# An antibody Fv against the S4 RNA-binding domain of Listeria welshimeri serovar 6b tyrosine–tRNA ligase

Target: VNLVDWLVSLGIEPSKRQAREDVTNGAIYINGERQQNVEKVIDASDRIENKFTIVRRGKKKYFLVSY

Starting Fv: VH: QVQLVQSGAEVKKPGSSVKVSCKASGYIFTTFTMNWVRQAPGQGLEYLGIIVPFFGATNYNEKFKGRVTITADKSTSTAYMELSSLRSEDTAVYYCARSNMIRAWRPIEPEVWGQGTMVTVSS VL: DVVMTQSPLSLPVTLGQPASISCRSSQSLLDMFGNTNLYWFQQRPGQSPRRLIYQVSNRDSGVPDRFSGSGSGTDFTLKISRVEAEDVGVYYCMQDIDMLRTFGQGTKLEIK

Computed backbone of the complex, before any changes:
């Protein structure tokens, strides 16, 4: 699943346009690492213990994604 | 069983510092946030700040800016709150409290509080 | 900073009668994700605070159904349909916007 589509589907981002903007501007972190590649695909390597992914959006929004 | 166990009571002199610990067990420490709250005798709850242990990110109540430092040690699942330049008005019970991150597709889990740590500041 | 204002600050109640606590915020607690970030806590004498209600109206596990929360925007209410002796304590509303919590002053519930 594409990073932008994934963020929108989870409600982390309100729209694809906002998601692309936030990724490009370096506001998105996946498991502690800044992600600026809008073409990134979310896959099993983004899962901690195959159970969760921790997402930061901006300075104050922190999300736990559970599988 | 989720538990937060805090360090013991402290008596401090004005101008010194105190560091209170909060040891977490029964859950994955880095998947929740940790808050610090205090309560002066006979008074209400007053928020100090928060840490997101996974990132080490903090946010503090502006009232305590420059005097409070919140840290976390992921290897021991322990959060710390340090308050400096102590005054008699800082006499209070200090609590840690575990809170949820924003969760996609999952219900909110219980908020768990430590037992409290009495800090007395007297000359 | 978001200021939380409770009323009344002291609430003597006869056992078995209803109780109602009001909480007003200085700004809307509705966030961009559609959540209203208003919470209610109970602190029994000598105990740590305990969360009763999250996001306006949702009871935590183990909280009796005589407790209910309601409200929107800036005005919120905690109701106890029939007060029991175990309900004695102090009740706080709290907001949690942008990783910065603020509490109301507390409402002390006593049996008269």

The site was a β-sheet surface around target Phe52, Ile54 and Tyr62 to Ser66, bordered by helical Leu10 and the basic Arg56, Lys60 and Lys61. Numbering is sequential along each chain, without an antibody scheme. All structures and binding effects here were computed rather than measured. Each step was built on and compared with the reference, the best design up to that point.

## The heavy-chain loops across the sheet

Step 1 was heavy-chain p.Ile28Tyr + p.Ala57Trp + p.Arg103Phe + p.Trp105Phe. The old isoleucine, alanine and tryptophan touched target Phe52, Tyr62 and Leu10 respectively, while the arginine grazed Leu64 and Ser66. The set was predicted to disfavor complex formation. No reliable bound structure emerged, so the cause stayed open.

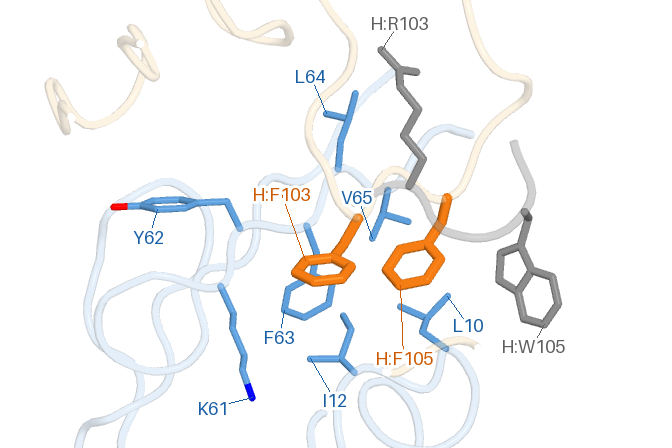
Heavy-chain p.Trp105Phe + p.Arg103Phe near target Leu10, Phe63 and Leu64, with old side chains gray, new ones orange and target residues blue. Here and below, any dashes link polar atoms that lie close in one sampled model; some don't hold up in repeat predictions, and the text doesn't count them.

Step 2 combined heavy-chain p.Phe55Met + p.Ala57Met + p.Met101Phe with light-chain p.Asp98Trp. The old heavy-chain residues surrounded target Tyr62, and the aspartate paired with target Lys61. This binder was predicted to engage far less tightly than the reference. It could not be placed with confidence, though disturbed packing and a lost salt bridge were plausible causes.

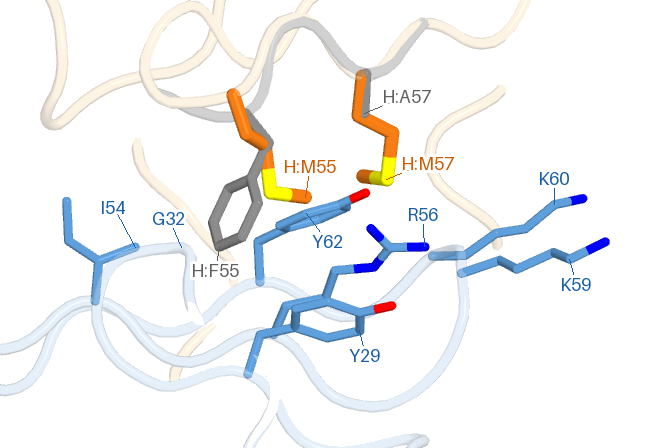
Heavy-chain p.Phe55Met + p.Ala57Met, overlaid on the reference pose, near target Tyr29, Arg56 and Tyr62.

Step 3 was heavy-chain p.Val52Thr + p.Phe55Ile + p.Ala57Lys + p.Met101Leu, all at positions touching target Tyr62. The modelled grip loosened. The bound geometry was uncertain, but the lysine may have been repelled by target Arg56.

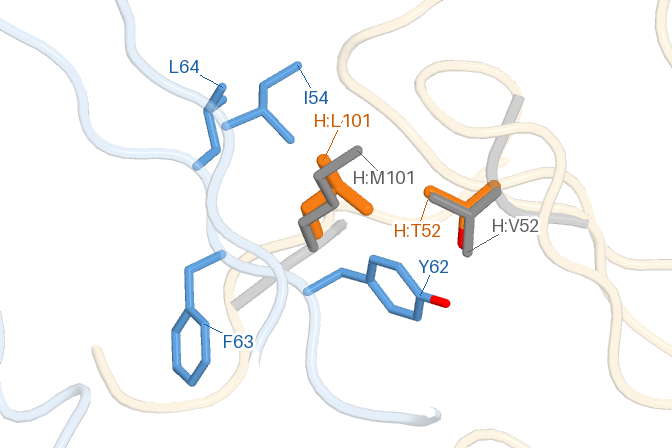
Heavy-chain p.Met101Leu + p.Val52Thr, overlaid on the reference pose, near target Ile54 and Tyr62.

## CDR-H3 and the neighboring light-chain loops

Step 4 was heavy-chain p.Ala104Ile, where alanine touched only target Leu10. The predicted grip was far tighter than before, and this variant became the reference. Isoleucine reached target Leu10, Phe63 and Val65, while its backbone hydrogen-bonded to those of Leu64 and Ser66. The larger, β-branched side chain probably filled a hydrophobic hollow and helped the loop pair with the target strand.

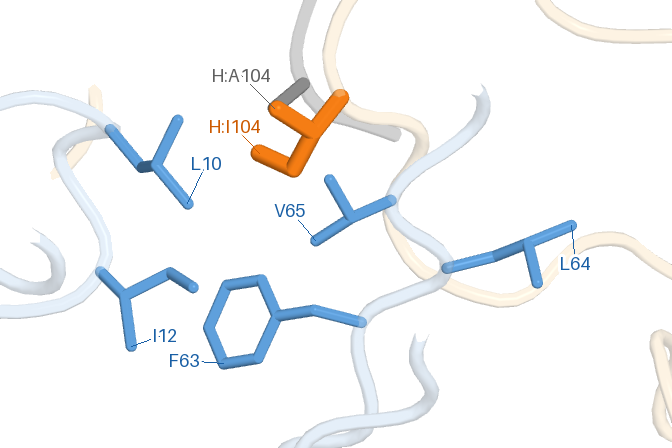
Heavy-chain p.Ala104Ile among target Leu10, Phe63 and Val65.

Step 5 joined heavy-chain p.Asn100Pro + p.Arg106Gly to light-chain p.Phe33Ile + p.Asp98Gly. The asparagine had no lasting contact; the arginine met target Ser66 and Tyr67, the phenylalanine Gly11 and Phe63, and the aspartate Lys61. The combination was computed to strongly disfavor complex formation. No dependable pose resulted, although proline and glycine could have altered the loop shapes.

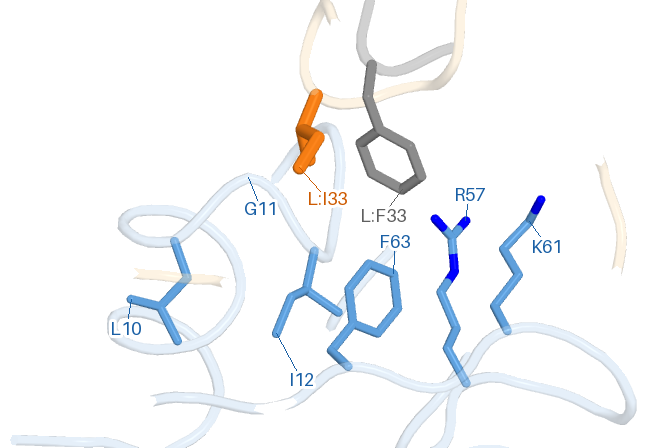
Light-chain p.Phe33Ile near target Gly11, Ile12 and Phe63.

## The CDR-H2 tip and CDR-L1

Step 6 paired heavy-chain p.Phe54Leu with light-chain p.Phe33Ile. The first ring lay against target Asn31, Ile48 and Ile54, the second against Gly11 and Phe63. This binder was expected to engage less tightly than the reference. Leucine lost target Ile48, the new isoleucine found no stable partner, and CDR-H3 packing thinned. Both replacements may have lacked reach.

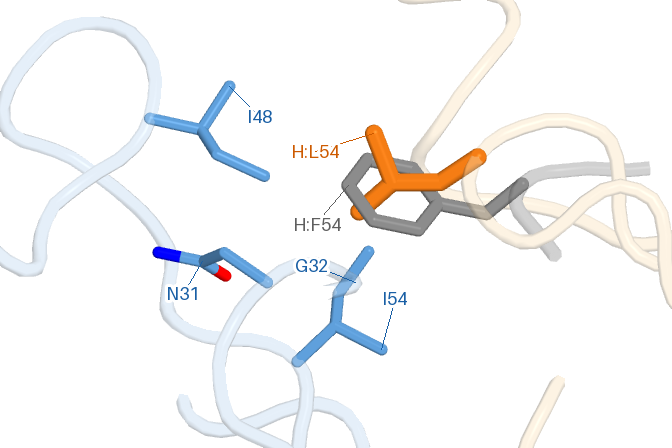
Heavy-chain p.Phe54Leu beside target Asn31, Ile48 and Ile54.

Step 7 replaced that same heavy-chain ring alone, with p.Phe54Met. The computed grip loosened. Methionine kept the ring's partners and added target Gly32, but CDR-H3 lost packing against target Leu64 and Val65. The local contacts did not explain the decline.

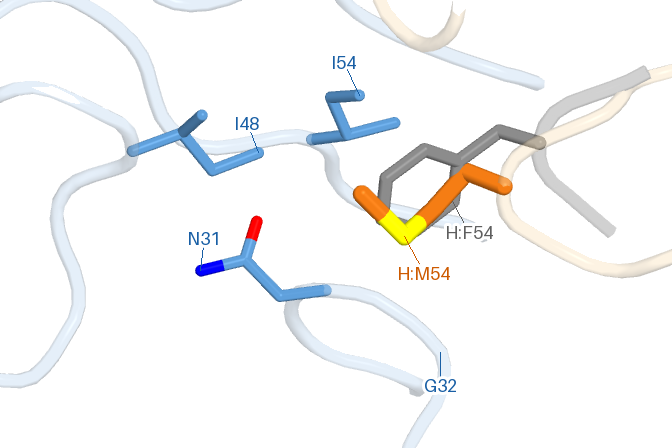
Heavy-chain p.Phe54Met beside target Asn31, Gly32, Ile48 and Ile54.

## Along the target strand

Step 8 was heavy-chain p.Ile102Met + p.Trp105Tyr. The isoleucine rested on target Phe63 and bonded to the Tyr62 and Leu64 backbone; the tryptophan covered target Leu10, Val65 and Tyr67. The predicted grip was looser than before. Methionine preserved the isoleucine's contacts and added target Lys61, while tyrosine lost target Tyr67. Losing a strand-favoring β-branch may have mattered, but neither edit was isolated.

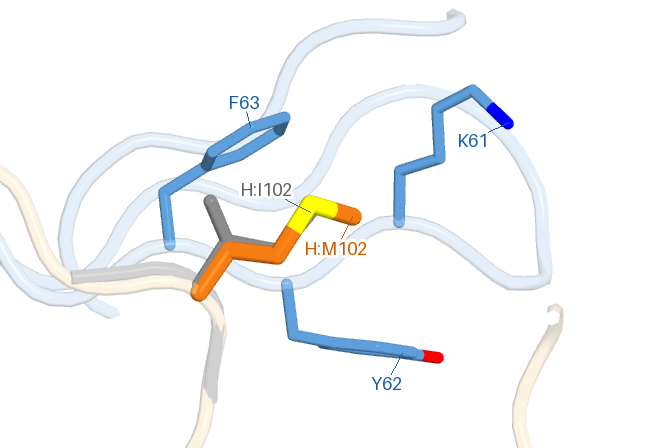
Heavy-chain p.Ile102Met against target Lys61, Tyr62 and Phe63.

Step 9, heavy-chain p.Trp105Asn, changed only that tryptophan. It was predicted to leave complex formation about unaffected, and the reference stayed. Asparagine gave up the packing but hydrogen-bonded to the target Ser66 backbone, apparently an even trade.

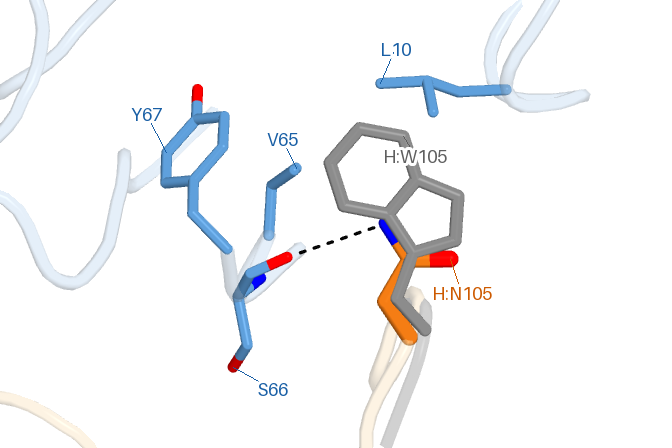
Heavy-chain p.Trp105Asn near target Leu10, Val65, Ser66 and Tyr67.

Step 10 was heavy-chain p.Thr31Pro in CDR-H1, where threonine sat against target Phe52 and Leu64. This binder was modelled as engaging far less tightly than the reference. Its placement was unresolved; proline, which restricts the backbone and lacks an amide hydrogen, may have distorted the loop.

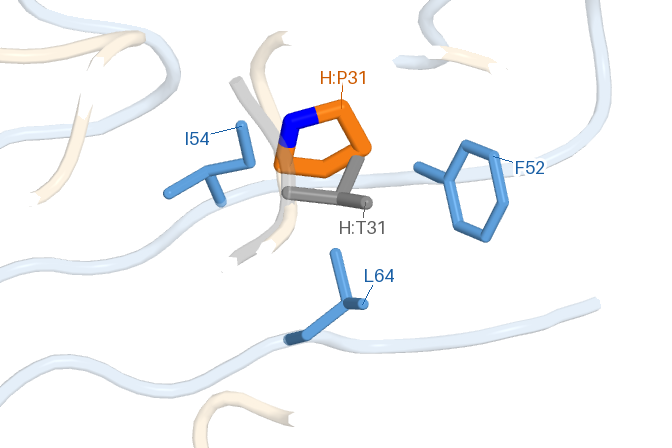
Heavy-chain p.Thr31Pro near target Phe52, Ile54 and Leu64.

Step 11, heavy-chain p.Ile102Ser, replaced the strand-pairing residue over target Phe63. The predicted grip loosened sharply. Serine retained the backbone bonds and still touched that ring, but heavy-chain Met101 no longer did. Backbone pairing seemed to need support from a substantial hydrophobic side chain.

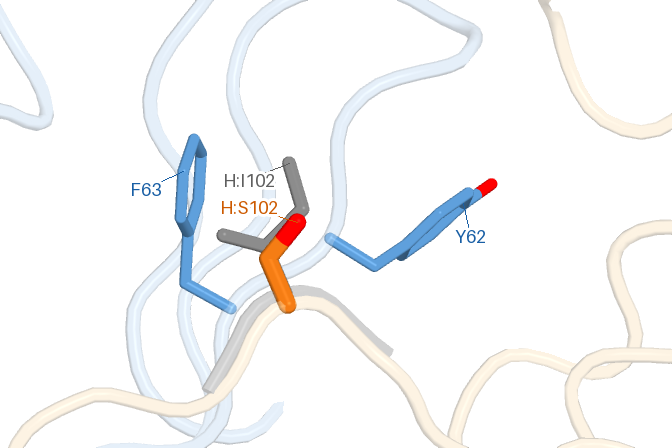
Heavy-chain p.Ile102Ser against target Tyr62 and Phe63.

## Around target Tyr62 and Phe63

Step 12 combined heavy-chain p.Phe54Met + p.Ala57Asp + p.Trp105Asn with light-chain p.Phe33Met. The alanine only brushed target Tyr62, and the aromatic residues had the contacts described in steps 6 and 8. The computed grip was tighter than before, and all four edits entered the reference.

Aspartate formed a salt bridge with target Arg56 and a hydrogen bond to Tyr62. Heavy-chain Met54 kept the ring's partners, heavy-chain Asn105 bonded to the target Ser66 backbone, and light-chain Met33 made only glancing contact. Since steps 7 and 9 had shown no predicted gain from two of these edits singly, the aspartate's charge pairing was a likely contributor, though it was never tested alone.

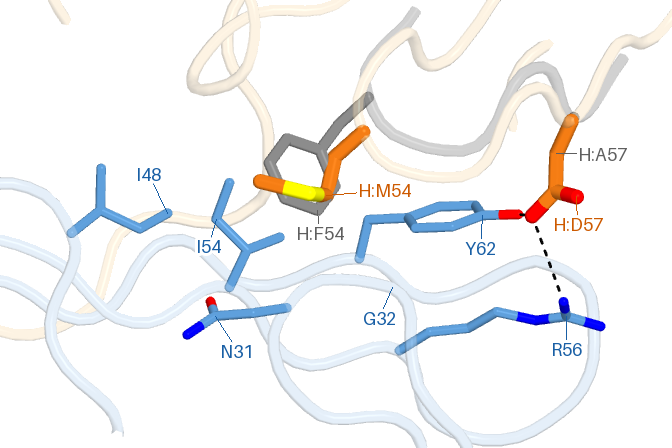
Heavy-chain p.Phe54Met + p.Ala57Asp near target Ile48, Ile54, Arg56 and Tyr62.

Step 13 paired heavy-chain p.Met101Ile with light-chain p.Met32Leu. The first methionine touched target Ile54 and Tyr62 to Leu64, the second Ile12, Lys61 and Phe63. The pair was expected to disfavor complex formation. Isoleucine kept the same partners, but leucine made no lasting contact and heavy-chain Asn105 lost its hydrogen bond. The light-chain position may have needed methionine's length.

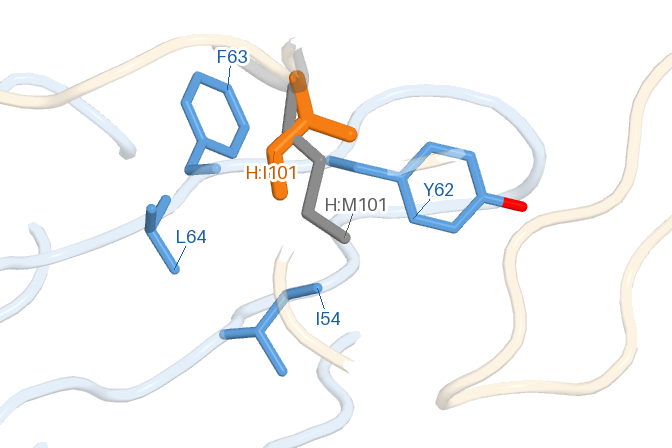
Heavy-chain p.Met101Ile among target Ile54, Tyr62, Phe63 and Leu64.

Step 14 joined heavy-chain p.Thr31Ala + p.Met54His to light-chain p.Met32Ile + p.Met33Phe. The old heavy-chain residues together covered target Asn31, Ile48, Phe52, Ile54 and Leu64, while the light-chain pair lay by Phe63. This binder was predicted to engage far less tightly than the reference. Alanine kept threonine's partners and phenylalanine met target Phe63. Histidine bonded to the target Asn31 backbone but lost Ile48, and isoleucine retained only target Lys61. Reduced hydrophobic coverage probably contributed.

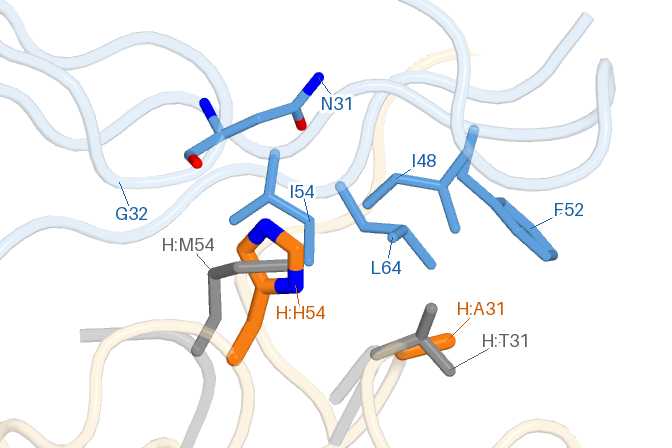
Heavy-chain p.Met54His + p.Thr31Ala near target Asn31, Ile48, Phe52 and Leu64.

## CDR-H3 and the surrounding heavy-chain positions

Step 15 was heavy-chain p.Arg103Phe + p.Asn105Ser. The arginine skimmed target Leu64, and the asparagine bonded to the Ser66 backbone. The modelled grip loosened greatly. Serine held no steady contact, while phenylalanine touched target Phe63 and paired with the Tyr62 and Leu64 backbone. That was normally the role of heavy-chain Ile102, so the loop may have slipped in register.

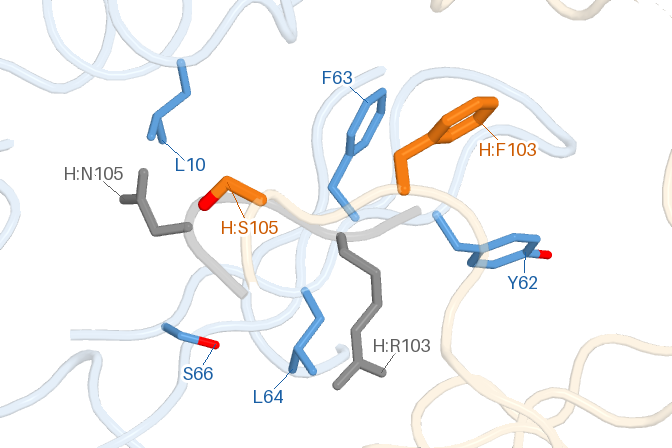
Heavy-chain p.Arg103Phe + p.Asn105Ser along target Tyr62, Phe63, Leu64 and Ser66.

Step 16 was heavy-chain p.Thr33Phe + p.Arg106Gly. The threonine had no consistent partner, and the arginine leaned on target Phe52 and Ser66. The predicted grip was tighter than before, and both edits joined the reference. Phenylalanine reached target Tyr62, glycine hardly met Ser66, and heavy-chain Arg103 settled against target Leu64, although heavy-chain Asn105 lost its hydrogen bond. Added aromatic packing, a freer loop or both could have been responsible.

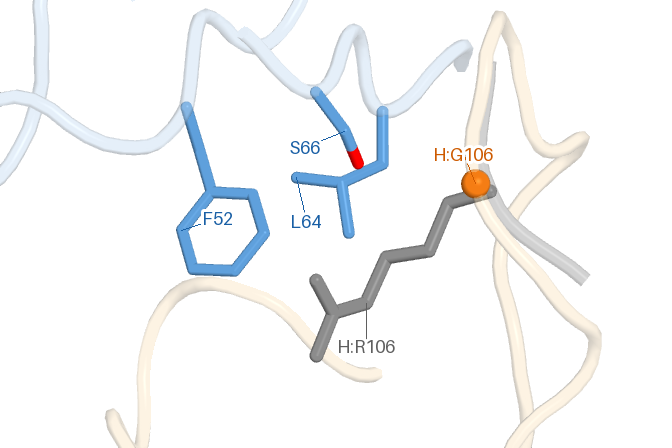
Heavy-chain p.Arg106Gly near target Phe52, Leu64 and Ser66.

Step 17 was heavy-chain p.Thr30Tyr + p.Asn59Tyr + p.Ile102Phe + p.Arg103His. The threonine grazed target Ile48 and Ile54, and the asparagine Lys60; the isoleucine and arginine lay on target Phe63 and Leu64 respectively. The set was computed to disfavor complex formation. The tyrosines reached target Ile48, Lys60 and Tyr62, phenylalanine kept the strand pairing, and histidine bonded to target Ser66. These richer contacts did not explain the result, though the β-branch of heavy-chain Ile102 was again missing.

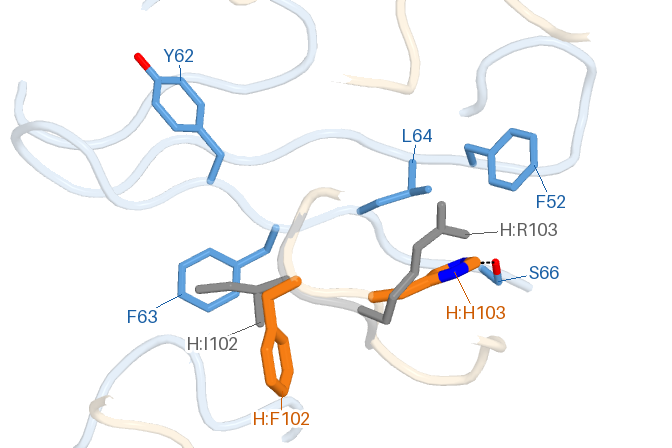
Heavy-chain p.Ile102Phe + p.Arg103His along target Tyr62, Phe63, Leu64 and Ser66.

## The whole interface

The best design came from step 16 and was predicted to bind far better than the start. It carried heavy-chain p.Thr33Phe + p.Phe54Met + p.Ala57Asp + p.Ala104Ile + p.Trp105Asn + p.Arg106Gly and light-chain p.Phe33Met.

Best Fv: VH: QVQLVQSGAEVKKPGSSVKVSCKASGYIFTTFFMNWVRQAPGQGLEYLGIIVPMFGDTNYNEKFKGRVTITADKSTSTAYMELSSLRSEDTAVYYCARSNMIRINGPIEPEVWGQGTMVTVSS VL: DVVMTQSPLSLPVTLGQPASISCRSSQSLLDMMGNTNLYWFQQRPGQSPRRLIYQVSNRDSGVPDRFSGSGSGTDFTLKISRVEAEDVGVYYCMQDIDMLRTFGQGTKLEIK

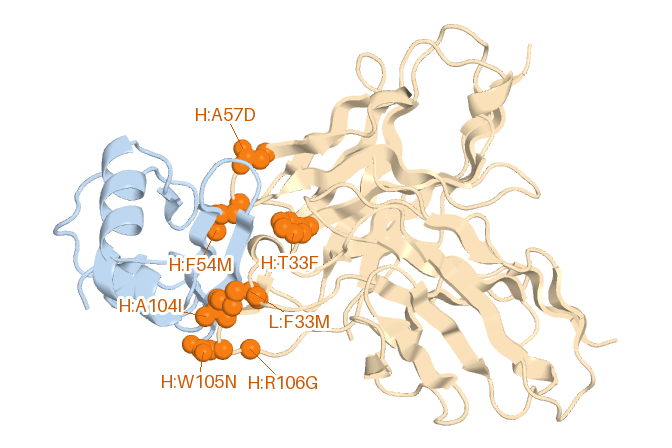
The whole complex, with the target pale blue, the binder pale orange and side chains differing from the start as orange spheres.

The predictions favored a CDR-H3 that paired its backbone with target Tyr62, Leu64 and Ser66, supported by β-branched hydrophobic side chains. Heavy-chain Ile102 and Ile104 had the clearest single-edit evidence. Grouped edits also supported surrounding target Tyr62 with aromatic or long nonpolar residues, namely heavy-chain Phe33, Phe55 and Met101, with acidic heavy-chain Asp57 facing target Arg56 and light-chain Met32 reaching target Phe63.

Heavy-chain position 54 seemed to suit a large hydrophobic residue, with phenylalanine ahead of methionine when compared directly, while heavy-chain 105 accepted tryptophan or asparagine. The predictions argued against proline at heavy-chain 31, serine at heavy-chain 102 and, less certainly, aromatic residues at heavy-chain 103 or shorter, branched ones at light-chain 32. They favored side chains matched to the local shape and charge over simply adding contacts.